Client: My target is a VapC family toxin from a type II toxin-antitoxin system of Acidobacteriota. The site spans helices, loops and a strand, with hydrophobic side chains among charged ones.

Target sequence: MILLDTHVWLWMVDDLPSLHSTVRKPIAEAADKRELFLSPISMWEISLKASRRKLDLGMPVRKWLHTAVERSRVLLAPIDVEVACECAALPTDFHGDPADRIIAATARAEGFTLVTHDKTLLQLAKRGYFRALAT

Starting nanobody: QVQLVESGGGLVQAGGSLRLSCAASGSISSRNVMGWYRQAPGKQRELVAAIQINDFKSYADSVKGRFTISRDNAKNTVYLQMNSLKPGDTAVYYCNLLEWPRGKITNYWGQGTQVTVSS

Consultant: All structures and binding outcomes here come from computational prediction, not measurement. Numbering runs sequentially along each chain, without an antibody scheme.

The binder starts with Phe56 in CDR2 and Trp100 in CDR3 on hydrophobic patches, while Gln52 hydrogen-bonds to the target's backbone. Its Arg31 and Arg102 form salt bridges with target Asp80 and Glu110. Each trial edits the best binder so far, the parent.

Client: What does F56Y/R102Y do?

Consultant: It comes out about level in the prediction, so the parent stays. Tyr56 gains a hydrogen bond to target His66 but leaves Met43. Tyr102 trades two salt bridges for hydrogen bonds to the same residues, and binder Lys64 loses its bridge to target Glu70. Gains and losses may cancel.

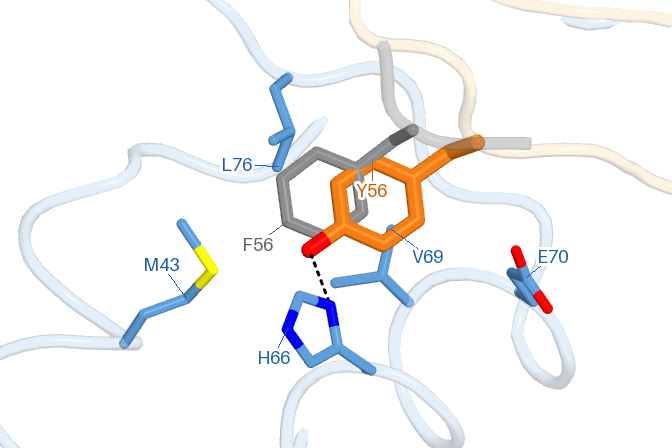
F56Y beside target Met43, His66 and Val69, with the old side chain gray, the new one orange and target residues blue. Dashes in these pictures mark polar contacts in a single prediction; the text goes by what most predictions agree on, which may be fewer bonds.

Client: And V33L/S58P?

Consultant: It falls far behind the parent in the prediction, with no reliable placement on the target. In the parent, Val33 in CDR1 rests on target Leu75 and Ser58 grazes Glu70. Leucine may crowd the interface, or proline may distort CDR2.

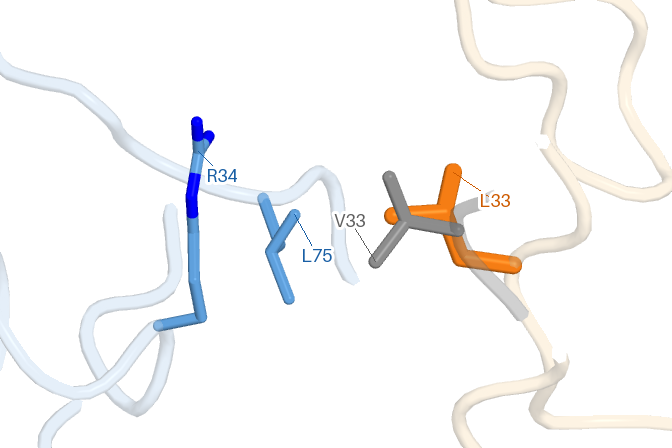
V33L beside target Arg34 and Leu75.

Client: How does R31Q/K57E fare?

Consultant: It is inferior by the score and is dropped. Gln31 touches target Pro78 and hydrogen-bonds to Glu110, but arginine's two salt bridges are gone. Glu57, like the lysine, only brushes target Glu70. Both edits remove positive charge near acidic residues, a plausible cost.

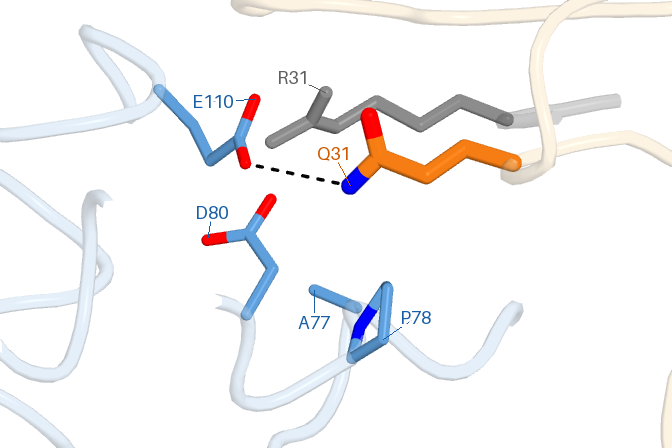
R31Q among target Pro78, Asp80 and Glu110.

Client: What about F56M/Y59N?

Consultant: The prediction puts it behind the parent. Phe56 covers target Met43, His66, Val69 and Leu76, whereas Met56 keeps only His66 and Val69. A flexible chain may fill this patch less well than a flat ring. Asn59 gains a backbone hydrogen bond to target Glu70, which does not rescue the pair.

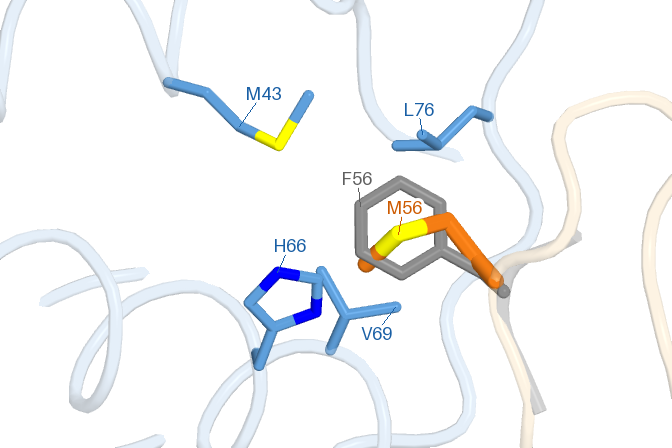
F56M against target Met43, His66, Val69 and Leu76.

Client: And F56Y/K57P?

Consultant: By the score it roughly ties, and the parent stands. Tyr56 keeps the ring's contacts except target Met43, and position 57 still just skims Glu70. Binder Arg102 adds a hydrogen bond to the backbone of target Ala109, without evident net benefit.

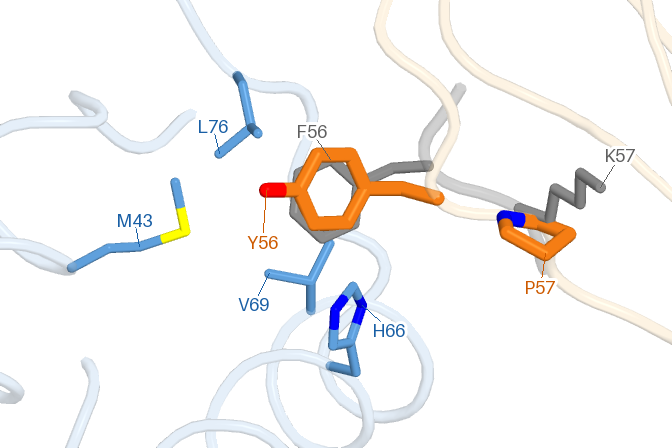
F56Y/K57P with target Met43, His66, Val69 and Leu76.

Client: What happens with Q52N/S58H/G103D?

Consultant: It is far inferior by the score, and no convincing complex emerges. The parent's Gln52 bonds to the backbone of target Val74 and Leu76, which asparagine, one carbon shorter, may not reach. Asp103 could also repel target Glu110, and His58 adds bulk near Glu70. Any of these could contribute.

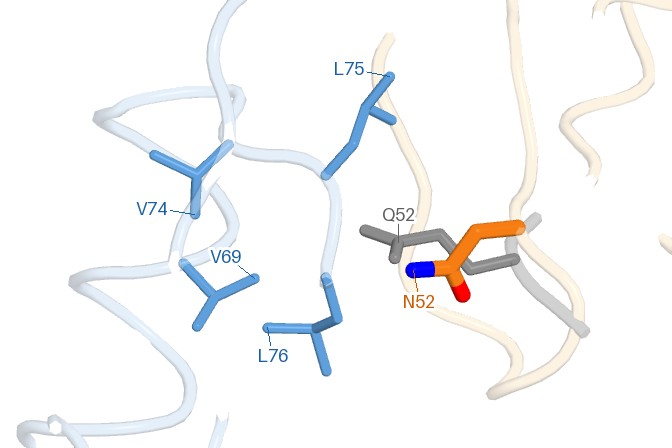
Q52N beside target Val74, Leu75 and Leu76.

Client: How about R102Q/I105R?

Consultant: The prediction is essentially unchanged, so neither edit is kept. Gln102 gives up the salt bridges to target Asp80 and Glu110. Arg105 loses isoleucine's contact with target Phe37 but pairs with Glu35 and bonds to the backbone of Lys33. Either that compensates, or the old bridges matter little.

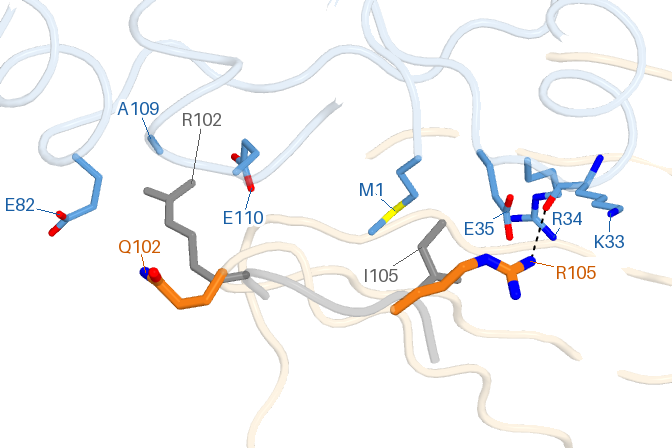
R102Q/I105R with target Lys33, Glu35 and Glu110.

Client: And W100M/R102Q/I105N?

Consultant: This one comes out far behind in the prediction, without a dependable binding arrangement. In the parent, Trp100 lies on target Phe37 and Leu75, and Ile105 on Met1, Glu35 and Phe37. Since Gln102 is tolerated alongside Arg105, lost hydrophobic packing seems the likelier cause, though it is not isolated.

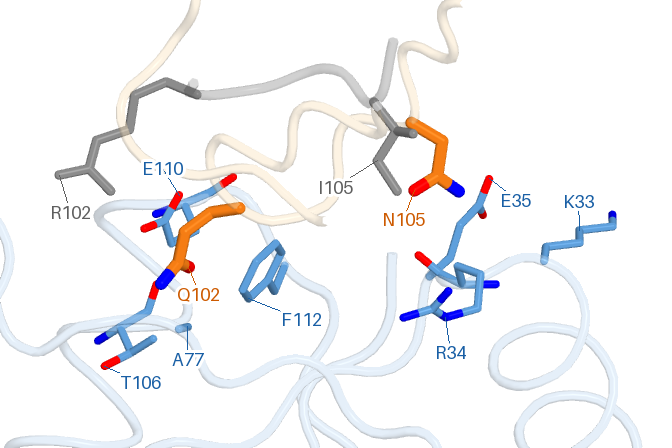
R102Q/I105N laid onto the parent's pose, near target Arg34, Glu35 and Glu110.

Client: What does V33A/S58D give?

Consultant: It comes out ahead in the prediction and becomes the parent. Where serine hardly reaches the target, Asp58 forms a salt bridge with its Arg73. Ala33 gives up valine's packing on target Leu75, binder Trp100 gains a hydrogen bond to the target's Leu76 backbone, and the binder's Lys64 bridge disappears. The new charge pair is an attractive explanation, but alanine may contribute.

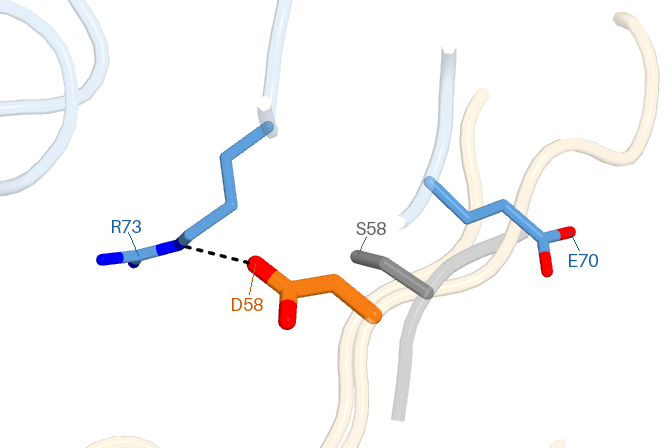
S58D near target Glu70 and Arg73.

Client: How does F56N/L98I/R102K compare?

Consultant: It is far inferior to the new parent by the score, and its placement is uncertain. Small, polar asparagine probably cannot replace the ring on target His66, Val69 and Leu76. The milder edits could also disturb binder Leu98's contact with target Arg34 and the salt bridges from position 102.

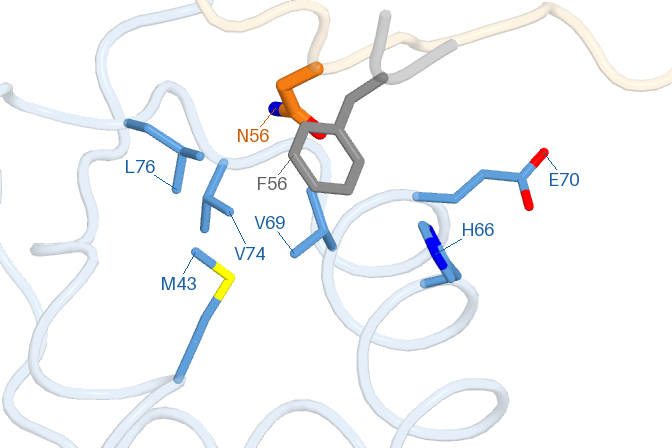
F56N facing target His66, Val69 and Leu76.

Client: And F56Y/K57T?

Consultant: The pair lands behind in the prediction and is set aside. Tyr56 keeps the ring's contacts and adds target Glu70. Thr57 retains lysine's backbone hydrogen bond to that glutamate and adds another through its hydroxyl. These contacts do not explain the decline.

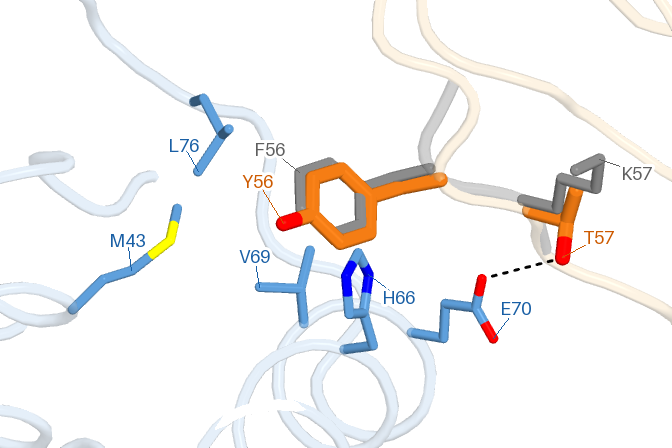
F56Y/K57T with target His66, Val69 and Glu70.

Client: What about I53N/F56Y?

Consultant: By the score, it too is inferior to the parent. Tyr56 adds a hydrogen bond to target His66 and contact with Glu70, while neither residue at binder position 53 touches the target consistently. The interface offers no clear reason.

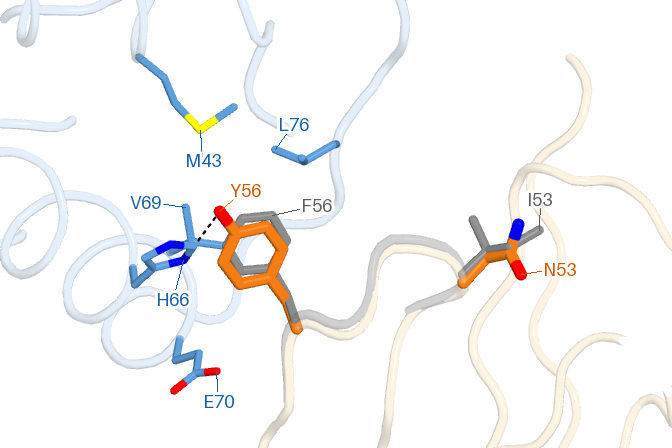
I53N/F56Y with target His66, Glu70 and Leu76.

Client: And F56S/R102S/G103I?

Consultant: It ends up far behind in the prediction, with no trustworthy pose. The serines remove both the ring that covers target Val69 and Leu76 and the charge that pairs with Asp80 and Glu110. Isoleucine may also be too bulky where glycine approaches target Met1 and Glu110.

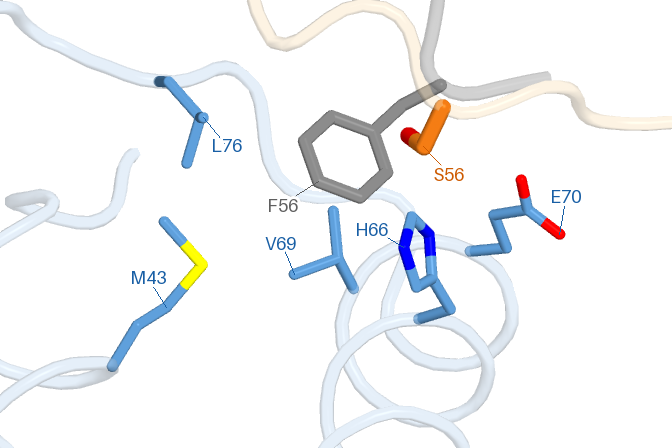
F56S laid onto the parent's pose, by target His66, Val69 and Leu76.

Client: What comes of F56Y/P101S?

Consultant: It is superior by the score, and both edits carry forward. Tyr56 keeps the ring's packing and hydrogen-bonds to target His66. Ser101 only grazes target Glu110, but binder Gly103 now makes a backbone-to-backbone hydrogen bond with that residue, and Arg31 settles against it. Binder Trp100 loses its Leu75 contact and Leu76 bond on the target. Since earlier Tyr56 variants bring no gain, removing proline may be what helps, by letting CDR3 adjust.

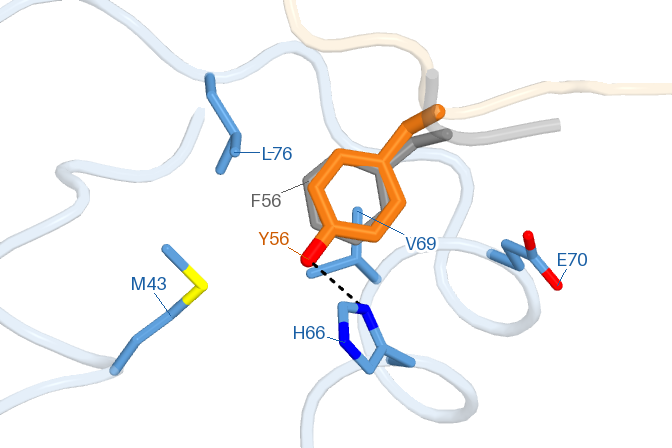
F56Y next to target His66, Val69 and Leu76.

Client: How does A33Y/A50Y do?

Consultant: The prediction leaves it far behind this parent and cannot place it with confidence. Both alanines lightly touch target Arg34, and Ala33 also skims Leu75. There is probably too little room for two large rings.

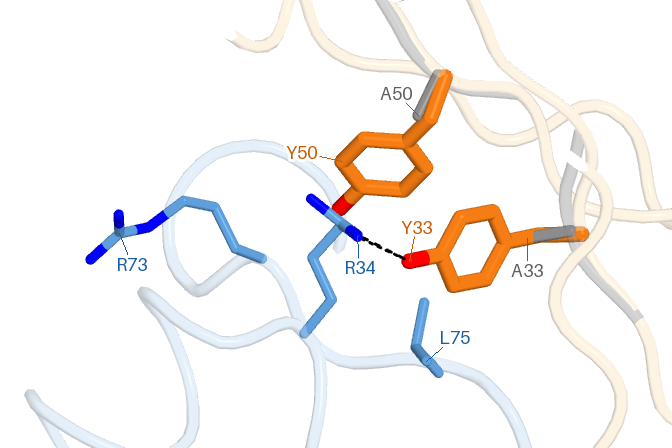
A33Y/A50Y near target Arg34, Arg73 and Leu75.

Client: And I53N/N54G/K57T?

Consultant: It comes out ahead in the prediction and is adopted. Where lysine only brushes target Glu70, Thr57 hydrogen-bonds to it through both backbone and side chain. Binder Trp100 regains target Leu75, while Tyr56 loses its bond to His66. Asn53 and Gly54 make no lasting target contact. Both I53N and K57T appear in earlier losing trials, so context seems to matter, perhaps through glycine relaxing the CDR2 turn.

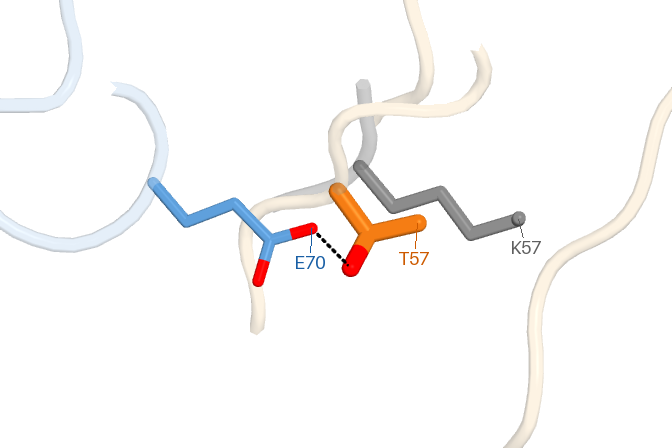
K57T beside target Glu70.

Client: Which design is best overall?

Consultant: That one, which is far superior to the start by the score and has a confidently predicted interface. It carries V33A/I53N/N54G/F56Y/K57T/S58D/P101S.

Final sequence: QVQLVESGGGLVQAGGSLRLSCAASGSISSRNAMGWYRQAPGKQRELVAAIQNGDYTDYADSVKGRFTISRDNAKNTVYLQMNSLKPGDTAVYYCNLLEWSRGKITNYWGQGTQVTVSS

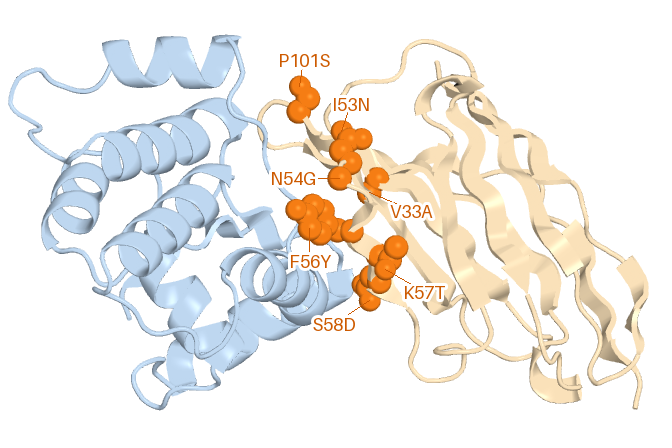
The whole final complex, with the target pale blue, the binder pale orange and side chains that differ from the start as orange spheres.

Client: So what does this target want from a binder?

Consultant: The predictions favor hydrophobic packing ringed by polar partners, though the edits come in groups, so individual roles are inferred. The packing comes from an aromatic ring at binder position 56 on target His66, Val69 and Leu76, with binder Trp100 and Ile105 around target Phe37, and binder Leu98 on target Arg34.

Around it, they favor Gln52 reaching the target's backbone, Arg31 facing target Asp80 and Glu110, Asp58 pairing with target Arg73, and Gly103 bonding to the target's Glu110 backbone. Thr57 suits target Glu70 in the final loop context. Binder positions 102 and 105 tolerate some substitution.

They argue against combinations that remove the ring at 56, strip hydrophobic side chains from CDR3, shorten Gln52, neutralize Arg31, or add bulk at binder positions 33, 50 and 103.